The target, a bacterial helix-turn-helix transcriptional regulator: MESYLDIERLASLVRKKRGSRGLRETATDIGNVSPSTLSRVESGKMPDMETFVALCNWLQVPPAELFRTSKEEQLDTPEAIAIQLRADKNLDPAIANALASLVKAAYRDLSQNDGELKQDP

The starting binder, a 119-residue nanobody: QVKLQESGGGLVQPGGSLRLSCASSVPLSSLADVGWYRQAPGKQRELVAGIDIRGNTDYADSVKGRFTISRDDAKNTVFLQMNSLTTEDTAVYYCNAILLDPETDEEYWGQGTQVTVSS

The site comprised two arginine-rich stretches of the target, R15 to E25 and S34 to E42, mostly helical but including a loop from G19 to G22. In the starting model, binder D33, Y37, L47, N96 and I98 surrounded target R24. CDR2 lay along the first stretch, and CDR3 reached target P35, S36 and R40. Numbering is sequential along each chain.

All structures and effects on binding were computed, and none was tested experimentally. Each mutant was made from and compared with the reference, the best design up to that point.

## Mutant 1: R54E

The predicted verdict on R54E was essentially unchanged binding. Binder R54, in CDR2, had sat near the like charge of target R18. Glutamate removed that pairing but made no steady contact of its own, and the starting design remained the reference.

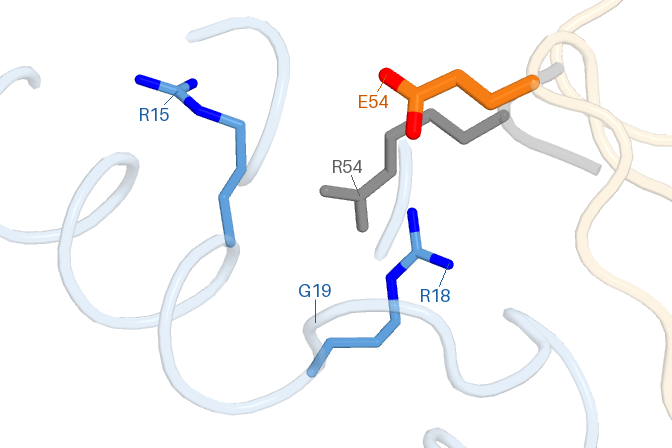
R54E, with the old side chain in gray, the new one in orange, and target R15, R18 and G19 in blue. In every panel, a dashed line is a polar contact in that particular model; some don't hold up in repeat predictions, and the text doesn't count them.

## Mutant 2: L99T

Next came L99T in CDR3, which was predicted to help binding. Leucine had made no lasting contact, whereas threonine hydrogen-bonded to target S36 through its backbone. Binder D52 also gained packing against target L23, while binder R54 met target R15 and formed a salt bridge with target E42. The substitution may therefore have adjusted how the loops sat, and it was carried forward.

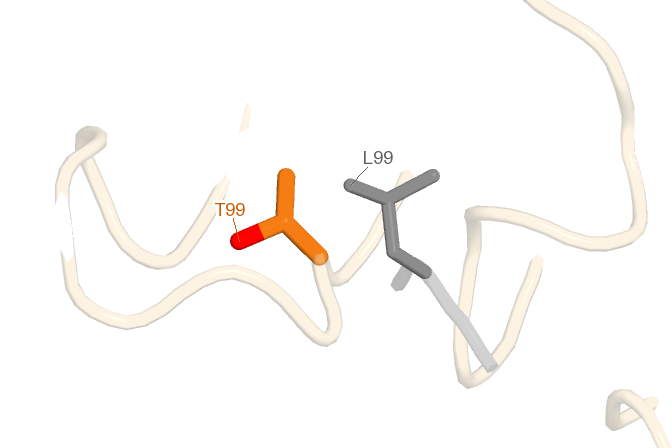
L99T, with no target residue near enough to be drawn.

## Mutant 3: R54E and E106T

With R54E and E106T applied, predicted binding was reduced, and the binder could not be placed reliably. Binder E106 had no steady contact, but R54 now paired with target E42, which glutamate would tend to repel. That may explain why a previously neutral substitution featured in a loss, although E106T could have contributed.

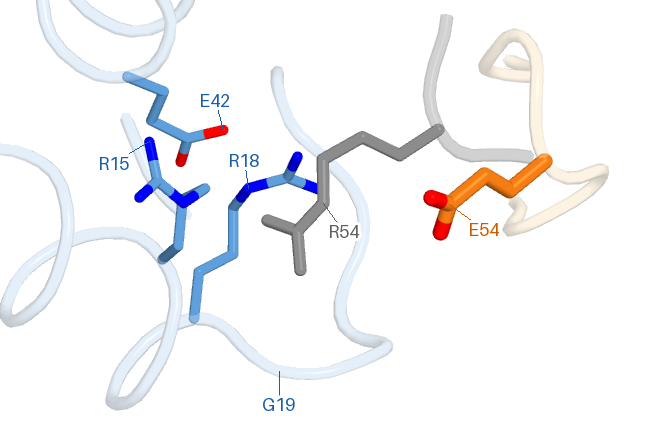
R54E beside target R15, R18, G19 and E42.

## Mutant 4: G35D and L100A

The G35D and L100A mutant was modelled to engage the target far less strongly than the reference, with no dependable binding mode. Binder G35, in CDR1, had only grazed target R24, and L100, in CDR3, had rested against target S39. Aspartate may have crowded the arginine despite its favorable charge, or alanine may have given up useful packing.

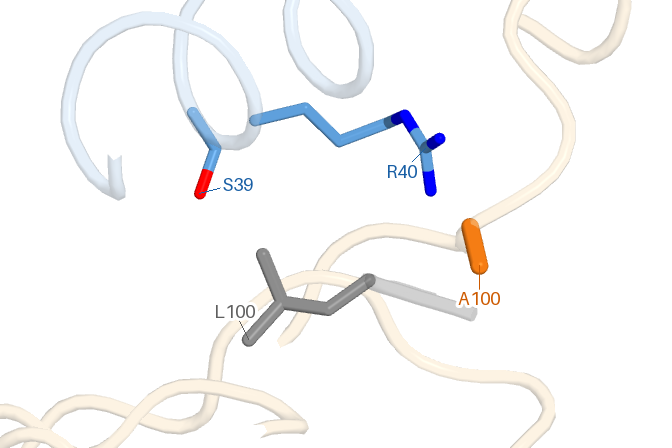
L100A beside target S39 and R40.

## Mutant 5: N56E and I98F

The mutant combining N56E and I98F was a stronger predicted binder and became the reference. Binder E56 kept its packing against target S20 but lost the asparagine's contacts with target G19 and R21. Binder F98 stayed against target R24 and P35, both good partners for an aromatic ring, but left S36. Elsewhere, the backbone of binder L100 gained a hydrogen bond to target R40, and binder R54 lost its packing on target R15. Either the ring or the added negative charge near target arginines could have helped.

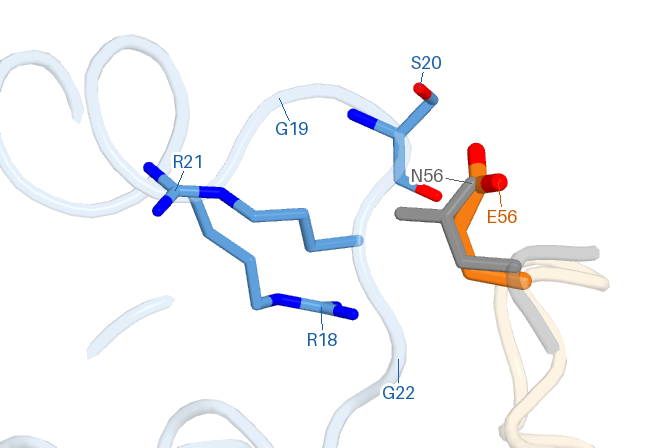
N56E beside target R18, G19, S20, R21 and G22.

## Mutant 6: D58H and P102Y

Together, D58H and P102Y appeared highly detrimental to predicted binding and left the complex uncertain. Binder D58 had hydrogen-bonded to the backbone of target R24 and E25, a role well suited to a small carboxylate. Binder P102 had lain against target R40 and may have stiffened CDR3. Either loss could have been responsible.

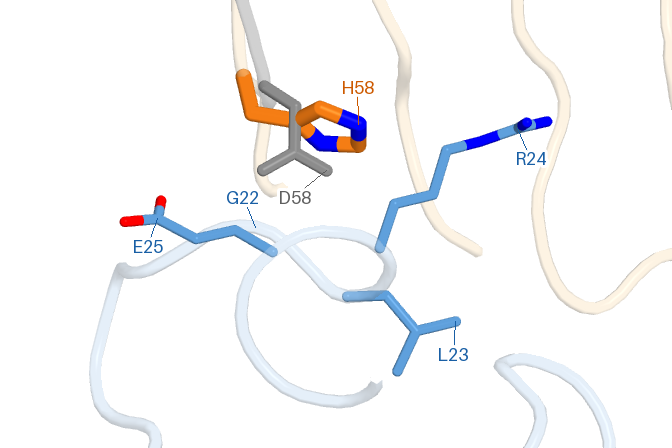
D58H, overlaid on the reference pose, with target G22, L23, R24 and E25.

## Mutant 7: D52M

The computed verdict on D52M was greatly reduced binding, with no trustworthy placement. Binder D52 had formed a salt bridge with target R18 and packed against target L23. Methionine could offer packing but no charge, suggesting that this CDR2 position needed a short, acidic side chain.

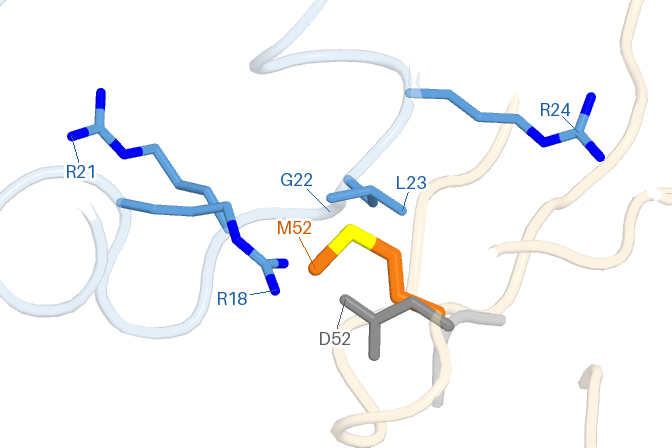
D52M, overlaid on the reference pose, with target R18, R21, G22, L23 and R24.

## Mutant 8: E56R

As for E56R, it was predicted to hurt binding badly, and no clear arrangement emerged. Binder E56 had touched target S20, between target R18 and R21. Neutral asparagine had been workable here, so the likely problem was a long, positive side chain near those arginines.

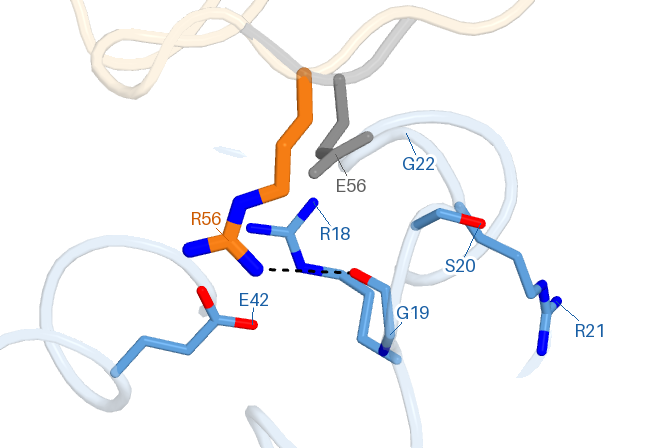
E56R beside target R18 through G22 and E42.

## Mutant 9: N96R

With N96R in place, expected binding fell sharply and the binder's position became uncertain. Binder N96, at the base of CDR3, had held target R24 through side-chain and backbone hydrogen bonds. A second arginine there probably crowded and repelled the target's own.

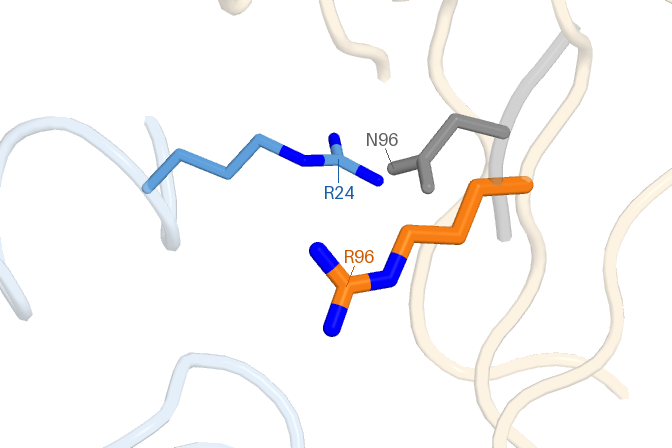
N96R beside target R24.

## Mutant 10: D33E and F98S

The D33E and F98S mutant was predicted to engage the target much more weakly than the reference, without a settled orientation. Both binder positions had contacted target R24, D33 through a salt bridge and F98 through packing. Glutamate kept the charge but lengthened its reach, while serine removed the ring, so either could have disturbed the fit.

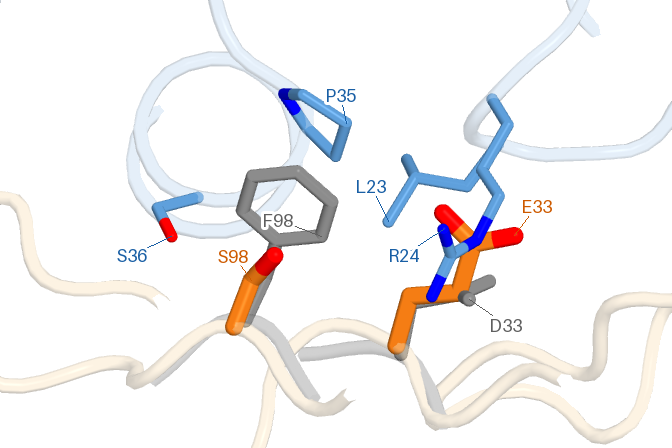
D33E and F98S, overlaid on the reference pose, with target L23, R24, P35 and S36.

## Mutant 11: T99L and L100A

Combining T99L and L100A gave a far weaker predicted binder that could not be placed with confidence. The first reversed the substitution that had brought a backbone hydrogen bond to target S36, and the second shortened the side chain against target S39. Both plausibly loosened CDR3, though their shares were not separated.

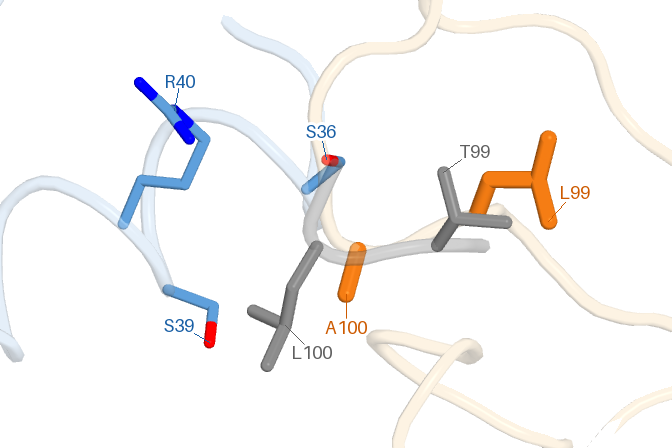
T99L and L100A beside target S36, S39 and R40.

## Mutant 12: D52M and E106N

D52M with E106N appeared very damaging to computed binding, yielding no reliable complex. Methionine again removed the charge that paired with target R18. Binder E106 by now hydrogen-bonded to target S34 and lay against target S36, but D52M alone had caused a large loss, so the effect of E106N stayed unknown.

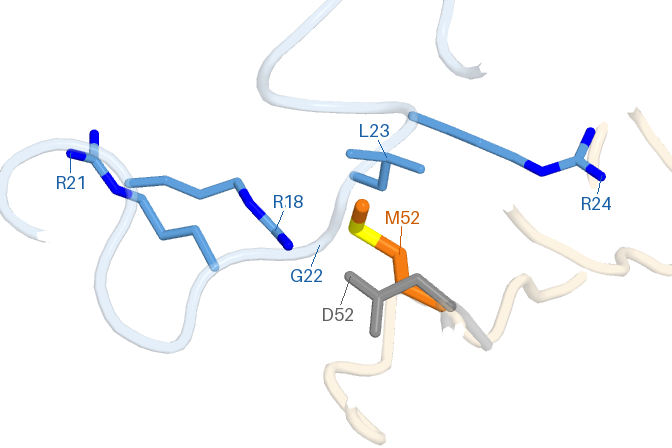
D52M, overlaid on the reference pose, with target R18 and R21 through R24.

## Mutant 13: L100I and P102Y

For L100I with P102Y, the predicted verdict was much poorer binding, with the geometry unresolved. These CDR3 positions had contacted target S39 and R40. Isoleucine branches closer to the backbone than leucine, and tyrosine lacks proline's constraint, so either might have reshaped the loop. P102Y had now featured in two large losses, neither time alone.

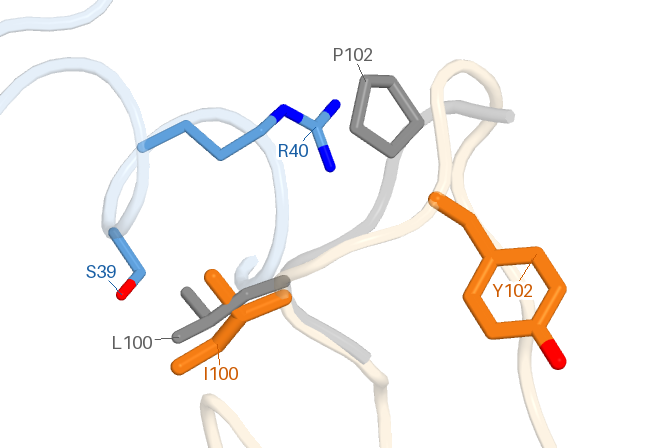
L100I and P102Y beside target S39 and R40.

## Mutant 14: G35E and F98Y

Then came G35E with F98Y, which hurt modelled binding severely and left no convincing placement. Both binder positions had bordered target R24. As with G35D, an acid replacing glycine may have lacked room, but the added hydroxyl of tyrosine could also have interfered.

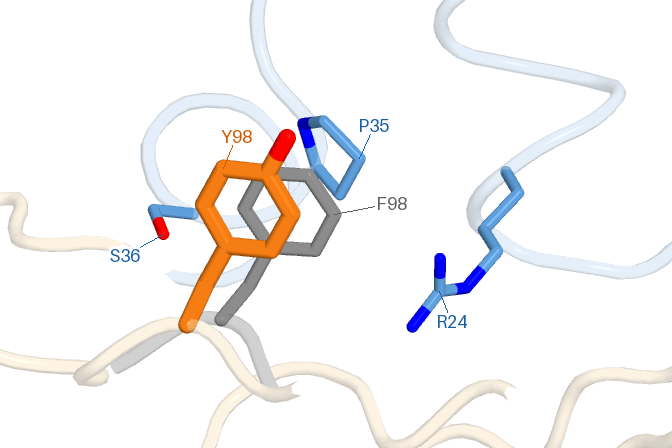
F98Y, overlaid on the reference pose, with target R24, P35 and S36.

## Mutant 15: R54D

With R54D applied, binding was predicted to drop steeply, and the complex was poorly defined. Binder R54 had paired with target E42 and hydrogen-bonded to the backbone of target G19. These contacts apparently outweighed repulsion from target R18. Both were absent from the starting design, which may be why an acid had been tolerated then.

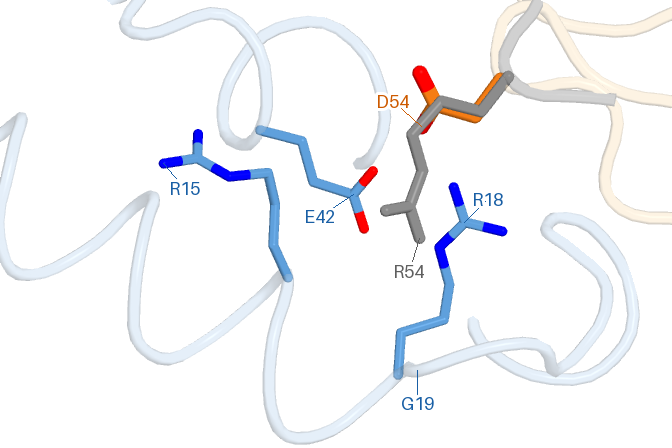
R54D, overlaid on the reference pose, with target R15, R18, G19 and E42.

## Mutant 16: A32S

The A32S mutant was computed to engage the target far less strongly than the reference, and its position was doubtful. Binder A32, in CDR1, had only brushed target L23, P35, S36 and S39. A hydroxyl may have been unwelcome in that partly nonpolar spot, but such light contacts did not explain the size of the loss.

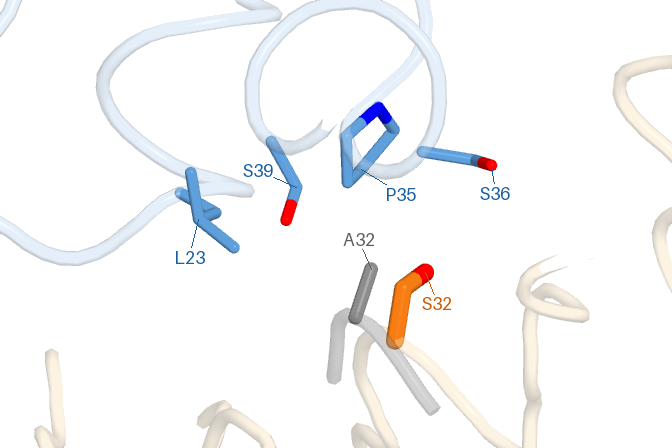
A32S beside target L23, P35, S36 and S39.

## Mutant 17: G35S and E56Q

G35S with E56Q made a much weaker binder in the prediction. Binder S35 gained a hydrogen bond to target R24, while Q56 only skimmed target R18 through R21. Binder Y37 and R54 gained packing against target R24 and R15, respectively. However, binder L47 lost its packing on target R24, and binder D58 lost its hydrogen bonds to the backbone of target R24 and E25. The new contacts seemed to have come at the expense of more valuable ones.

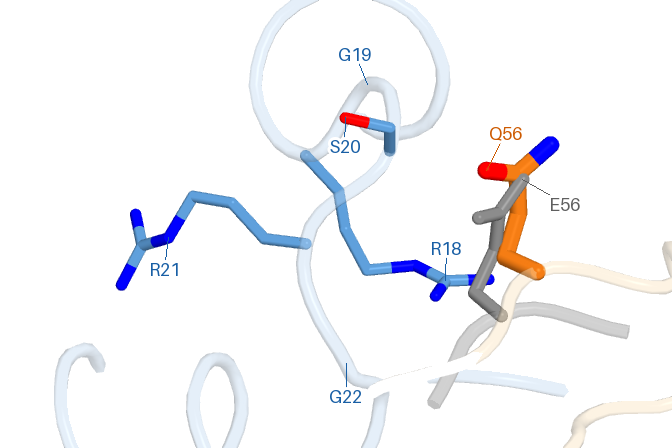
E56Q beside target R18, G19, S20 and R21.

## Mutant 18: T57I and Y59E

T57I with Y59E appeared highly beneficial to predicted binding, and both were kept. Binder position 57 only grazed target G22 before and after, and position 59 made no steady contact. Between them, D58 gained a hydrogen bond to the backbone of target L23, while binder Y37 lost its hydrogen bond to target R24. The pair may have seated D58 better, though the contacts did not fully explain so large a gain.

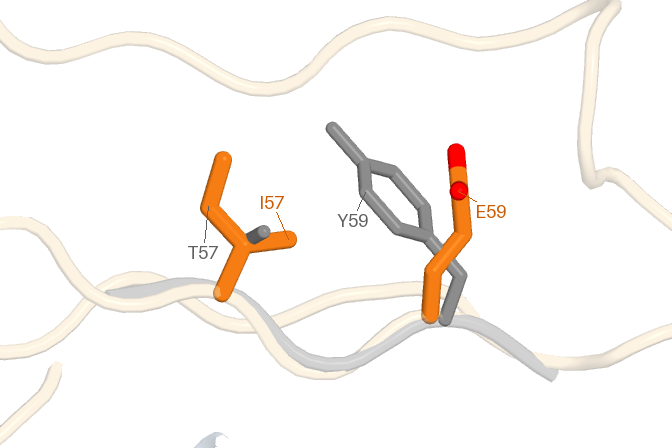
T57I and Y59E, with no target residue near enough to be drawn.

## The resulting design

The best design overall was mutant 18: QVKLQESGGGLVQPGGSLRLSCASSVPLSSLADVGWYRQAPGKQRELVAGIDIRGEIDEADSVKGRFTISRDDAKNTVFLQMNSLTTEDTAVYYCNAFTLDPETDEEYWGQGTQVTVSS

It carried N56E, T57I, Y59E, I98F and L99T, and was predicted to bind far better than the start, through a confidently modelled interface.

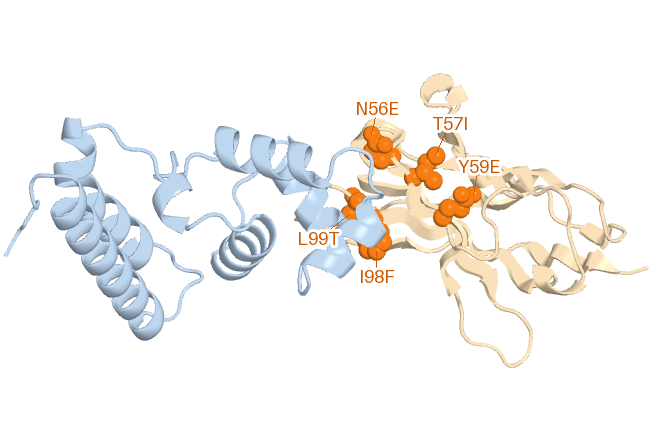
The whole final complex, with the target in pale blue, the binder in pale orange and side chains that differ from the start as orange spheres.

The predictions favored a binder that enclosed target R24, using an acid at binder position 33, a compact hydrogen-bonding amide at 96, and nonpolar packing from L47 and F98. Along the target's first stretch, they favored short acids in CDR2: D52 to pair with target R18, and D58 to hold the backbone of target L23 through E25. Binder E56 sat against target S20. More acid was not always better, since binder R54 was preferred once it reached target E42.

Along the second stretch, the favored CDR3 offered the backbone of T99 to target S36, leucine at 100 to target S39 and R40, and glutamate at 106 to target S34, S36 and R40, the last through a salt bridge.

Single substitutions argued against methionine at binder position 52, aspartate at 54, arginine at 56 or 96, and serine at 32. Replacing binder G35, L100 or P102 also fared poorly, though only in paired substitutions. Overall, the predictions favored preserving the charged and hydrogen-bonding anchors, keeping binder A32 and G35 small, and seeking gains at positions beside the anchors.